# A helical minibinder against a RidA family protein

The starting design was a 94-residue, three-helix minibinder that laid its third helix against the target, a RidA family protein from Gammaproteobacteria. All structures, and all judgments of whether an edit helped, hurt or preserved binding, were computed rather than measured.

Target sequence: MSNYAVDPDGLFKFDGFHQVMVSTGTKTIYIAGQVAFDKDMNFVGKGDYKAQAVQAFQNIAIAVQAAEATPHDVVSSTIYIKGLNADAVQQVMMGMATALEGQPFPAHAYNIVGVAALSDPDVLIEVSAIAVTN

Starting design: GGKLLKSLLSLREMIDESQEIIKYLKENGEDKEKLDKKDEQLDKMKEYIDEQIEKVKNGELDDNFVNRFLKAAAIAVVYGLGELKFLKKKKEAQ

In silico complex, binder last:
């Protein structure tokens, strides 16, 4: 496998997240920020953090598959949340845990960042990701 | 105030659900050692959450620390429950 997780004893550990992902693969895939728009620019989940997270991570899955990879090849992402608070994070994690037809998007190295605004007033979530494969 | 209490109670319910699934998985031959370790982690989170619920009821708040914990707990508890539900479905299909 070209990617593996490292969760060192010197850093905290919890499920759904890795402190370090190491890649030895030869193909790096850069994925544009994904928001809750479908291919026809229909917006999914107005006012709904969970629904927008589901769609955003599904869009990441679509993007990696187009590059002949899978969601397991995602090694890094940034999750941008407008109006960041504990409930918003809870809803976003629920979306991530069910994004792949009710199954979890694989754990990887990611950060969650609160922002004042995203590209459209209705957008609550944006996910930027990097995948690596051979 | 009320949003903090709601968040704490929601996580508390998810921990209970997670521990019910863990019990089912242990009774159906899944890896007891790994599941016992997850149970211990959930017990520690449950103790902390119950303490914070009591503080909220008493009007004693430390919003900054509790909010940092709730974000980390949301990742661990919510994602972990999703994984447990998937494993339970897989076991039931056997």
């Amino acid at each position: 496998m070209s990617n593996y997780a490292v969760d060192p004893d010197g850093l905290f550990k919890f499920d759904g997240f890795h402190q370090v992902m190491v890649s030895t693969g030869t193909k790096t895939i850069y994925i544009a920020g994904q928001v809750a728009f479908d291919k026809d620019m229909n917006f999914v989940g107005k006012g709904d953090y969970k629904a927008q997270a589901v769609q955003a991570f599904q869009n990441i899955a679509i993007a990696v598959q187009a590059a002949e990879a899978t969601p397991h090849d995602v090694v890094s992402s940034t999750i941008y949340i407008k109006g960041l608070n504990a409930d918003a994070v809870q809803q976003v994690m629920m979306g991530m845990a069910t994004a792949l037809e009710g199954q979890p998007f694989p754990a990887h190295a990611y950060n969650i960042v609160g922002v004042a605004a995203l590209s459209d007033p209705d957008v609550l979530i944006e996910v930027s990701a990097i995948a690596v494969t051979n | 105030g009320g949003k903090l209490l709601k968040s704490l109670l929601s996580l508390r319910e998810m921990i209970d659900e997670s521990q019910e699934i863990i019990k089912y998985l242990k009774e159906n031959g899944e890896d007891k050692e790994k599941l016992d370790k997850k149970d211990e982690q959930l017990d520690k989170m449950k103790e902390y959450i119950d303490e914070q619920i009591e503080k909220v009821k008493n009007g004693e708040l430390d919003d900054n620390f509790v909010n940092r914990f709730l974000k980390a707990a949301a990742i661990a508890v919510v994602y972990g429950l999703g994984e447990l539900k998937f494993l339970k479905k897989k076991k039931e299909a056997q």

On helix 3, binder Ala72 and Ala76 rested on target Phe14, Ile75 on target Met93 and Ile112, and Val78 on target Gln90, Met93 and Met94. Binder Tyr79 lay among target Gly16, Met96, Ala97 and Pro104 and hydrogen-bonded to the target backbone at Phe105 and Ala107. From the other helices, binder Ser10 hydrogen-bonded to target Gln90, and Lys38 formed a salt bridge with target Asp15.

Each mutant was made from and compared with the best design so far, called the reference. Residues belong to the binder unless marked as the target's.

## The contact face of helix 3

In the first mutant, Leu11Gly, Leu70Tyr and Ile75Glu rendered the binder less sticky toward the target in the prediction. Leu11 had only grazed target Gln90, and Leu70 target Ala86, whereas Ile75 had sat against the hydrophobic side chains of target Met93 and Ile112. The mutant could not be placed reliably. Burying a carboxylate there was a plausible cost, though glycine could also have destabilized helix 1.

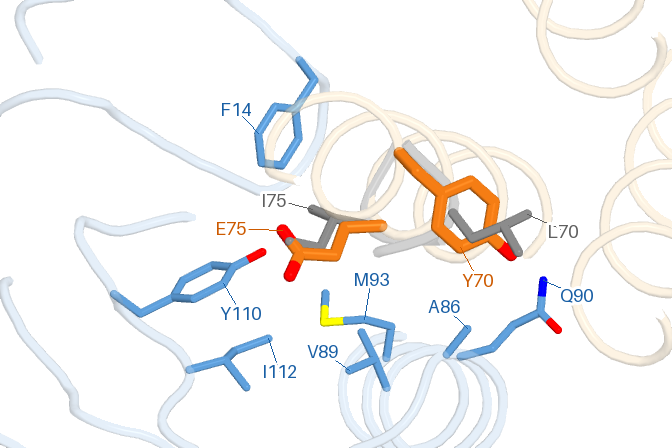
Ile75Glu and Leu70Tyr, with old side chains in gray, new ones in orange, and target residues including Ala86, Met93 and Ile112 in blue. The close-ups each come from a single predicted structure, whose polar contacts are dashed; the text goes by what most predictions agree on, which may be fewer bonds.

Leu70Asp, Ile75Lys and Phe86Tyr were assessed next; the binder was predicted to underperform the reference. Phe86 had lain against target Gln103, but no dependable pose showed where the new side chains went. With both charges now tried at position 75, a need for a nonpolar residue seemed likely, although the accompanying edits could have contributed.

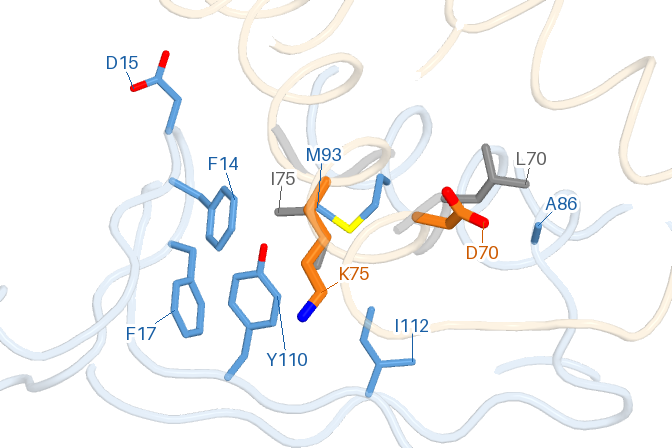
Ile75Lys and Leu70Asp, with target Phe14, Ala86, Met93 and Ile112.

Lys37Arg and Ala76Ile made predicted binding much stronger, and this mutant became the reference. Position 37, on helix 2, had no lasting target contact with either residue. Ile76 met target Phe14 as alanine had, perhaps covering more of the ring. Ala74 and Tyr79 gained contact with target Met93, while Ile75 lost target Ile112. Neither edit was tested alone, so the gain belonged to the pair.

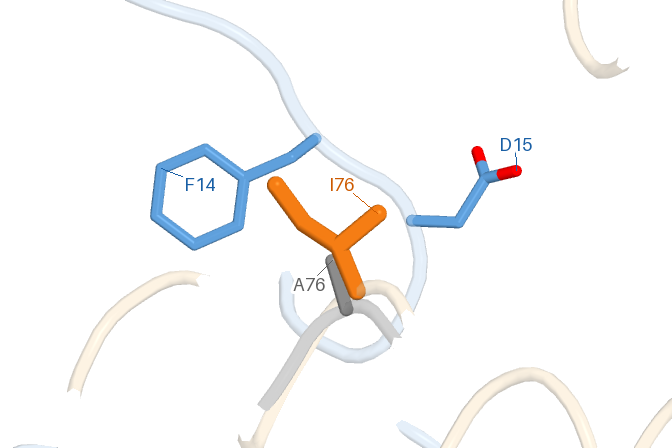
Ala76Ile, with target Phe14 and Asp15.

The next mutant carried Ile75His, Val78Ile and Phe86Leu, and was modelled as a far looser binder than the reference. Ile75 had contacted target Phe14, Gly16 and Met93; Val78, target Met93 and Met94; and Phe86, target Gln103 and Pro104. No trustworthy complex emerged. A polar ring at 75, crowding at 78 and the loss of a flat aromatic face at 86 were all possible causes.

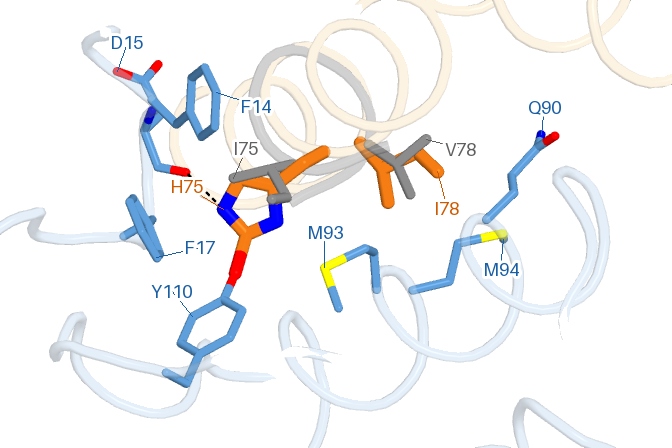
Ile75His and Val78Ile, with target Phe14, Gln90, Met93 and Met94.

Together, Ile76Val, Tyr79Ile and Phe86Asp rendered the modelled binder far less sticky, with its placement uncertain. Isoleucine lacked both the reach and the hydroxyl of Tyr79, which had bonded to the backbone of target Phe105 and Ala107. That probably mattered, but the mutant also shortened the side chain on target Phe14 and replaced the ring beside target Pro104 with a charge.

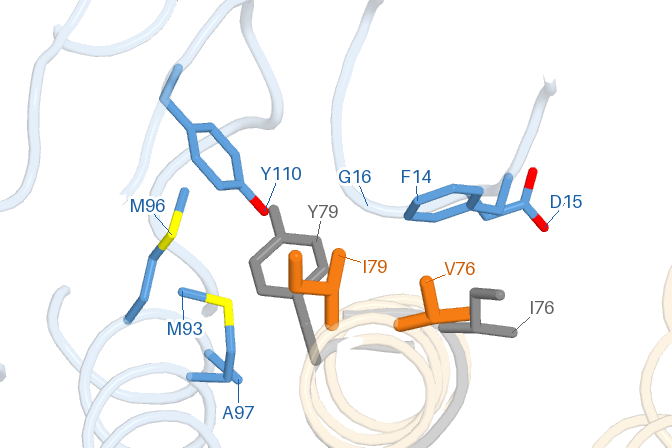
Tyr79Ile and Ile76Val laid onto the earlier design's pose, with target Phe14, Gly16, Met93, Met96 and Ala97.

Phe86Trp was assessed alone; the binder outperformed the reference in the computation and replaced it. Tryptophan kept the contacts with target Gln103 and Pro104 and extended to target Gly102, suggesting that the broader ring covered this loop more fully. Elsewhere, Lys71 gained a hydrogen bond to the backbone of target Ile112.

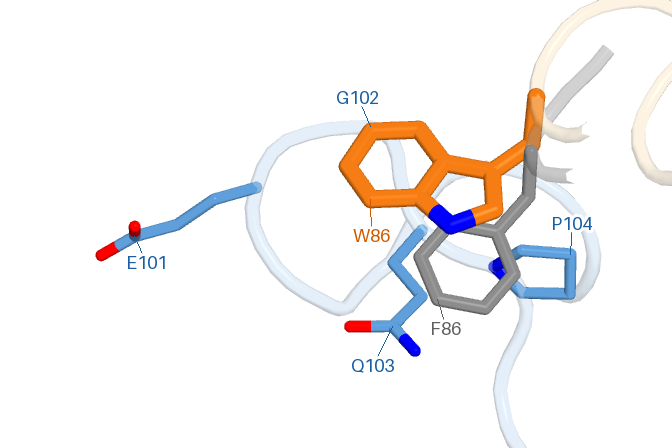
Phe86Trp, with target Glu101, Gly102, Gln103 and Pro104.

## Helix 1, the loop and positions around helix 3

Ser7Thr and Gly80Thr made predicted binding much weaker. Ser7, on helix 1, had touched and hydrogen-bonded to target Asp87, while Gly80, on helix 3, had no regular partner on the target. Without a reliable pose, this mutant could not show which threonine was responsible.

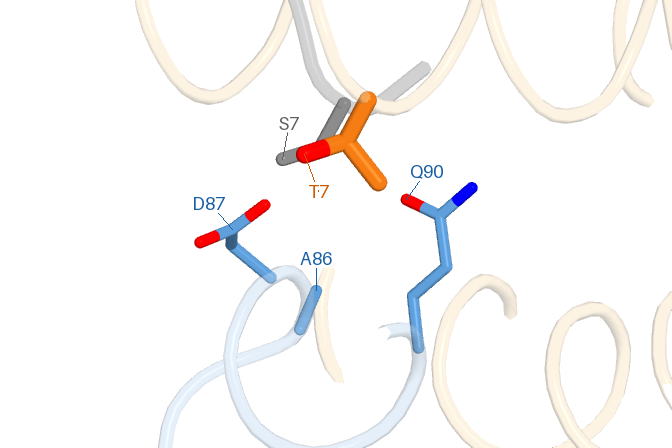
Ser7Thr, with target Ala86, Asp87 and Gln90.

With Lys3Leu, Glu13Asp and Ala73Val, the result was a far looser predicted binder than the reference, and its position was unresolved. Of the original residues, only Lys3 had steadily touched the target, at its Asp87. Aspartate and valine suit helices less well than glutamate and alanine, so the damage may have been to the binder's own fold.

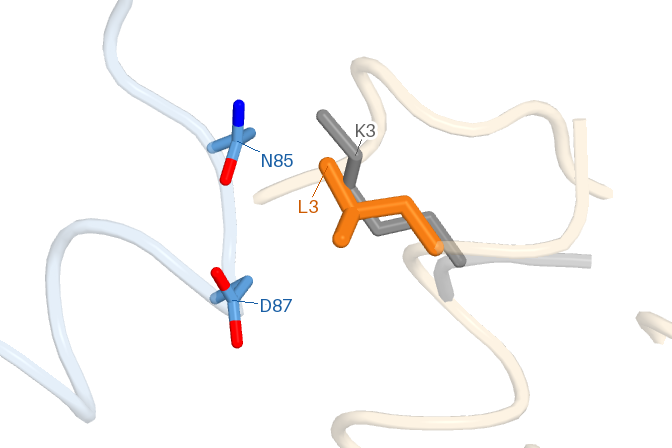
Lys3Leu, with target Asn85 and Asp87.

On its own, Gly80Thr rendered the binder far less sticky in the model, which found no convincing bound arrangement. This edit was therefore enough to account for the earlier loss alongside Ser7Thr. Target contacts did not explain it, since the glycine had no steady ones; a branched side chain may have fitted poorly in this reference.

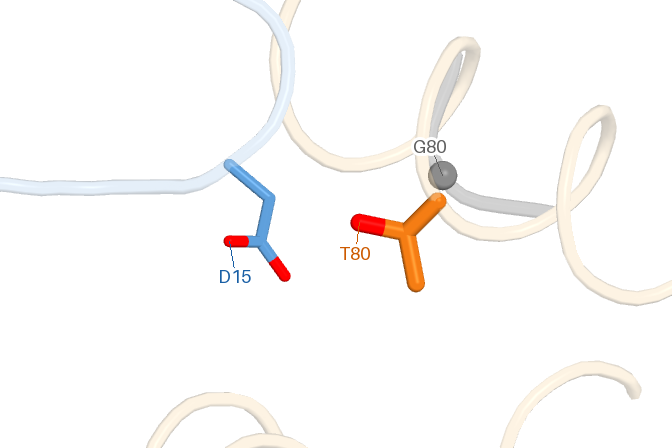
Gly80Thr laid onto the earlier design's pose, with target Asp15.

Gln41Met, Phe65Trp and Ile75Gln were assessed; the binder was predicted to underperform the reference by a wide margin. Position 41 gave up glancing contacts with target Lys13 and Asp15, and loop position 65 with target Ala86. Gln75 lay against target Phe14, Met93 and Ile112 and hydrogen-bonded to target Tyr110, which the isoleucine had simply touched. That bond may not have repaid the burial of an amide. In addition, Lys71 lost its backbone bond, Ala72 and Ala74 left target Phe14 and Met93 respectively, and Glu83 came near the like charge of target Asp15.

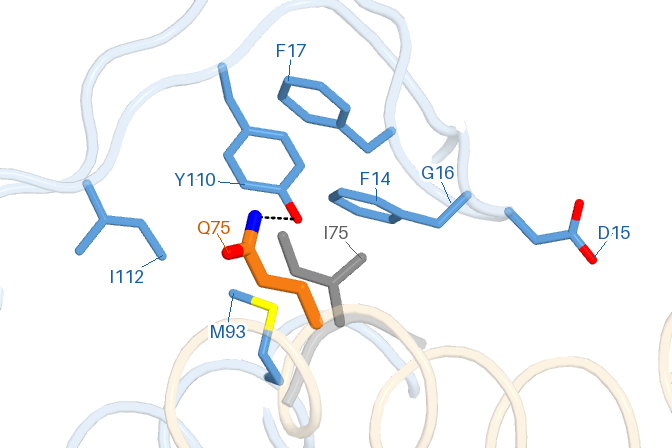
Ile75Gln, with target Phe14, Met93, Tyr110 and Ile112.

Ser7Thr, Val66Leu and Lys71Val made computed binding stronger, and all were carried forward. Thr7 rested on target Ala86 instead of bonding to target Asp87, and Ser10 regained its hydrogen bond to target Gln90. In the loop, Leu66 kept valine's contacts with target Leu84, Asn85 and Ala86. Val71 only brushed target Val89 and Ile112, without lysine's backbone bond, and Ala74 lost target Gln90 and Met93. Given these losses, the contacts did not readily explain the gain; a better fit of leucine or the removal of a charge from nonpolar surroundings may have helped.

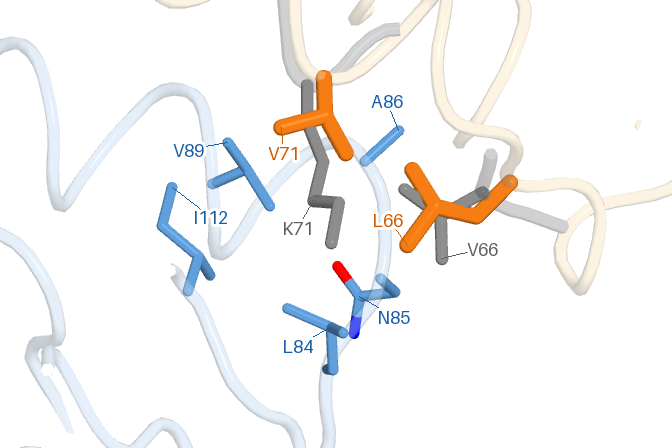
Val66Leu and Lys71Val, with target Leu84, Asn85, Ala86, Val89 and Ile112.

The next edits evaluated were Gly80Thr, Leu81Asn and Lys90Glu, all on helix 3, and they gave a tighter predicted binder that became the reference. Thr80 just reached target Asp15, while positions 81 and 90 had no steady target contact before or after. Thr7 gained target Gln90, Ile75 target Ile112, and Tyr79 target Met93. In exchange, Lys3 lost target Asp87, Ala74 target Val89, and Tyr79 target Met96. The effect of Gly80Thr evidently depended on context: either its companions or the previously adopted edits may have let the helix accommodate it.

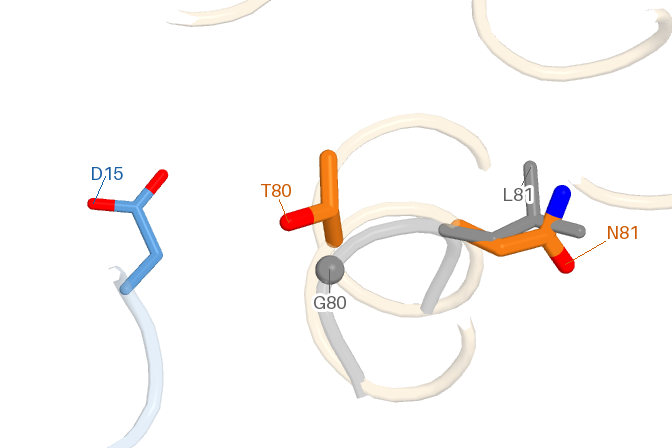
Gly80Thr and Leu81Asn, with target Asp15.

## Along the target helix from Ala86 to Ala97

In the following mutant, Met14Gln and Tyr24Trp left the binder about as sticky as before in the prediction, and the reference stood. Position 14, on helix 1, traded nonpolar contact with target Met94 for a hydrogen bond to target Gln90, possibly an even exchange. Neither aromatic residue at 24 engaged the target, and Gln41 lost its contact with target Phe14.

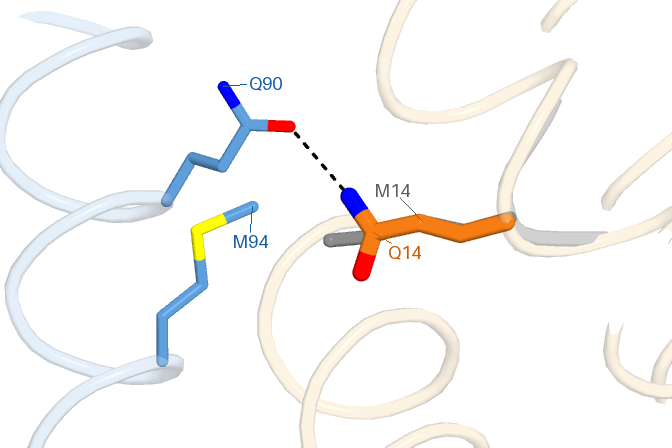
Met14Gln, with target Gln90 and Met94.

Leu11Lys and Val78Ile were assessed; the modelled binder greatly underperformed the reference and had no well-defined pose. Leu11 had leaned on target Gln90, and Val78 on target Gln90, Met93 and Met94. Both mutants containing Val78Ile fared badly, hinting at little spare room against this helix, but a charge at 11 could also have been costly.

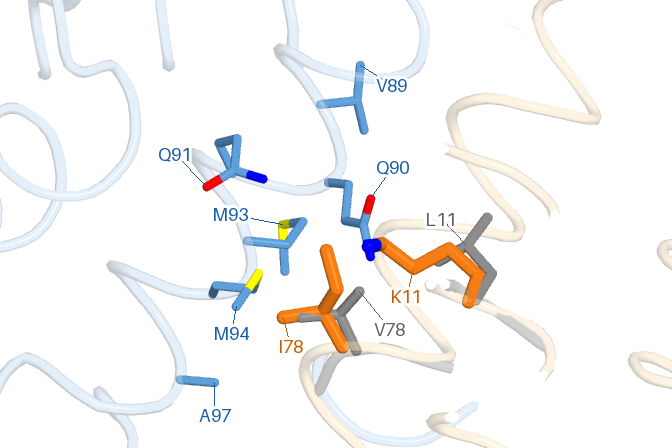
Val78Ile and Leu11Lys laid onto the earlier design's pose, with target Gln90, Met93 and Met94.

Lys3Leu, Glu13Asp and Ile21Leu made predicted binding essentially no different and were not kept. Leu3 reached target Asp87, which lysine no longer did, though a nonpolar side chain probably gained little from an acidic partner. Positions 13 and 21 stayed out of the interface. This cast suspicion on Ala73Val in the earlier mutant sharing Lys3Leu and Glu13Asp, although the reference had since changed.

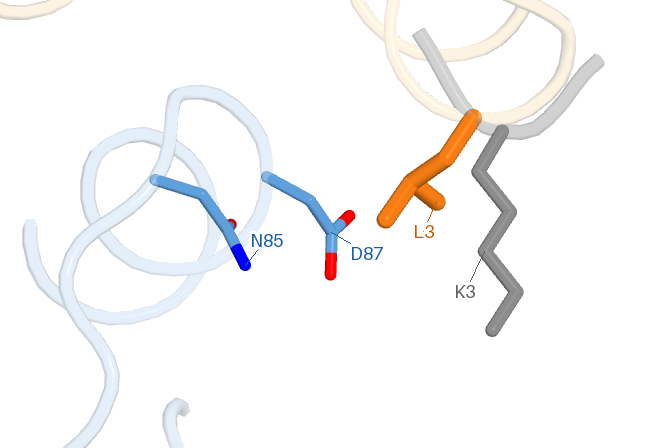
Lys3Leu, with target Asn85 and Asp87.

With Val71Ile and Tyr79Phe, the resulting binder was expected to be far looser than the reference. Position 71 touched target Val89 either way. Phe79 kept the ring's packing partners and added target Met96, but lost the hydrogen bonds to the backbone of target Phe105 and Ala107. Met14 also parted from target Met94, and Trp86 from target Gly102. The missing hydroxyl was the likeliest cause, though it was not isolated.

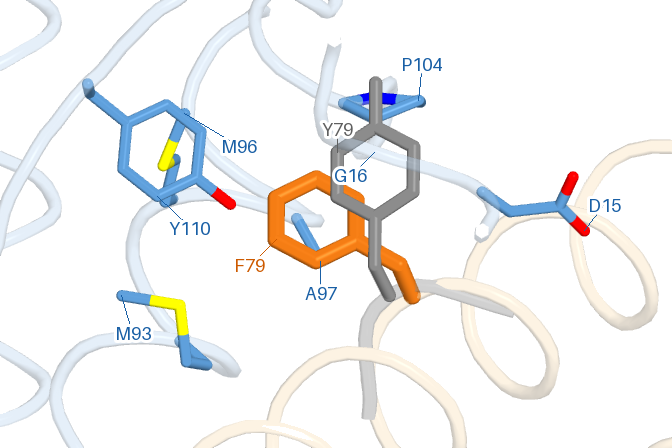
Tyr79Phe, with target Gly16, Met93, Met96, Ala97 and Pro104.

## Beside the target's Phe14 loop

In combination, Ile76Val and Val78Leu rendered the binder far less sticky in the prediction, and the pose shifted. Val76 only skimmed target Asp15, where isoleucine had covered target Phe12 and Phe14. Position 78 moved from target Gln90, Met93 and Met94 to target Ala97 and Thr98. Thr7 lost target Ala86 and Gln90, and Ser10 its hydrogen bond, while new contacts included a bond from Trp86 to target His72. Leucine may have been too large for valine's place.

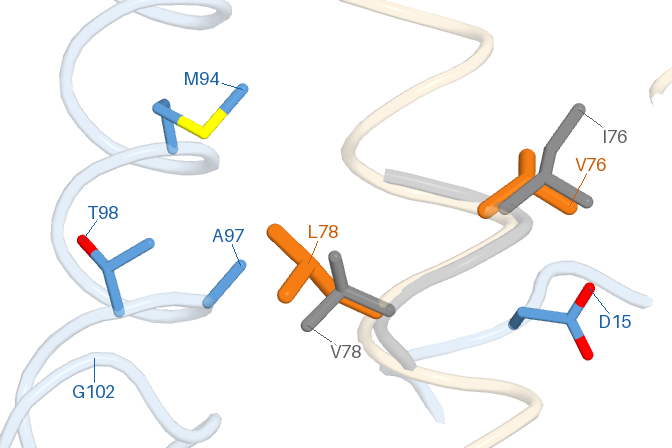
Val78Leu and Ile76Val, with the old binder laid onto the new pose, beside target Asp15, Met94, Ala97 and Thr98.

Gln41Met and Ile76Ala were assessed; the binder was predicted to perform like the reference, which was retained. Gln41 had touched target Phe14 and bonded to the backbone of target Lys13, whereas Met41 lay against target Asp15. Ala76 lost target Phe12 but kept target Phe14, which Ala72 now also touched. Bulk at 76 thus appeared dispensable in this setting, a caution against crediting Ala76Ile alone for the earlier large gain.

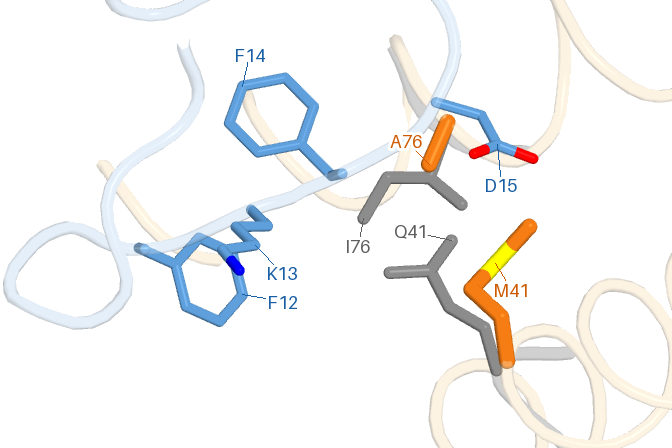
Gln41Met and Ile76Ala, with target Phe12, Lys13, Phe14 and Asp15.

## The whole interface

The best design carried Ser7Thr, Lys37Arg, Val66Leu, Lys71Val, Ala76Ile, Gly80Thr, Leu81Asn, Phe86Trp and Lys90Glu. It was predicted to bind far better than the starting design, with a confidently modelled interface.

Final sequence: GGKLLKTLLSLREMIDESQEIIKYLKENGEDKEKLDRKDEQLDKMKEYIDEQIEKVKNGELDDNFLNRFLVAAAIIVVYTNGELKWLKKEKEAQ

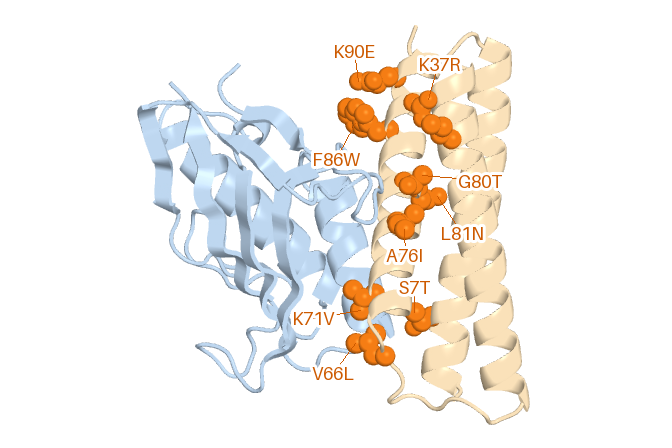
The final complex, with the target pale blue, the binder pale orange, and side chains that differ from the start as orange spheres.

The predictions favored an interface carried by a largely nonpolar face of helix 3. They favored a hydrophobic side chain at 75, against target Phe14, Met93 and Ile112, and a compact valine at 78, against target Gln90, Met93 and Met94. At 79 they favored tyrosine, able to bond to the target backbone, and at 86 tryptophan, spread over target Gly102 to Pro104, the only gain traced to a single edit. Position 76 could meet target Phe14 with isoleucine or, in one setting, alanine. Thr7, Leu66 and Val71 were favored as a group, while Ser10, Lys38 and Gln41 supplied polar contacts from the other helices.

The predictions argued against charged or polar residues at 75, larger side chains at 78 and removal of the hydroxyl at 79, although all of that evidence came from combined edits. They also favored checking positions outside the contact face in context, since Gly80Thr was very damaging alone yet later formed part of an improvement.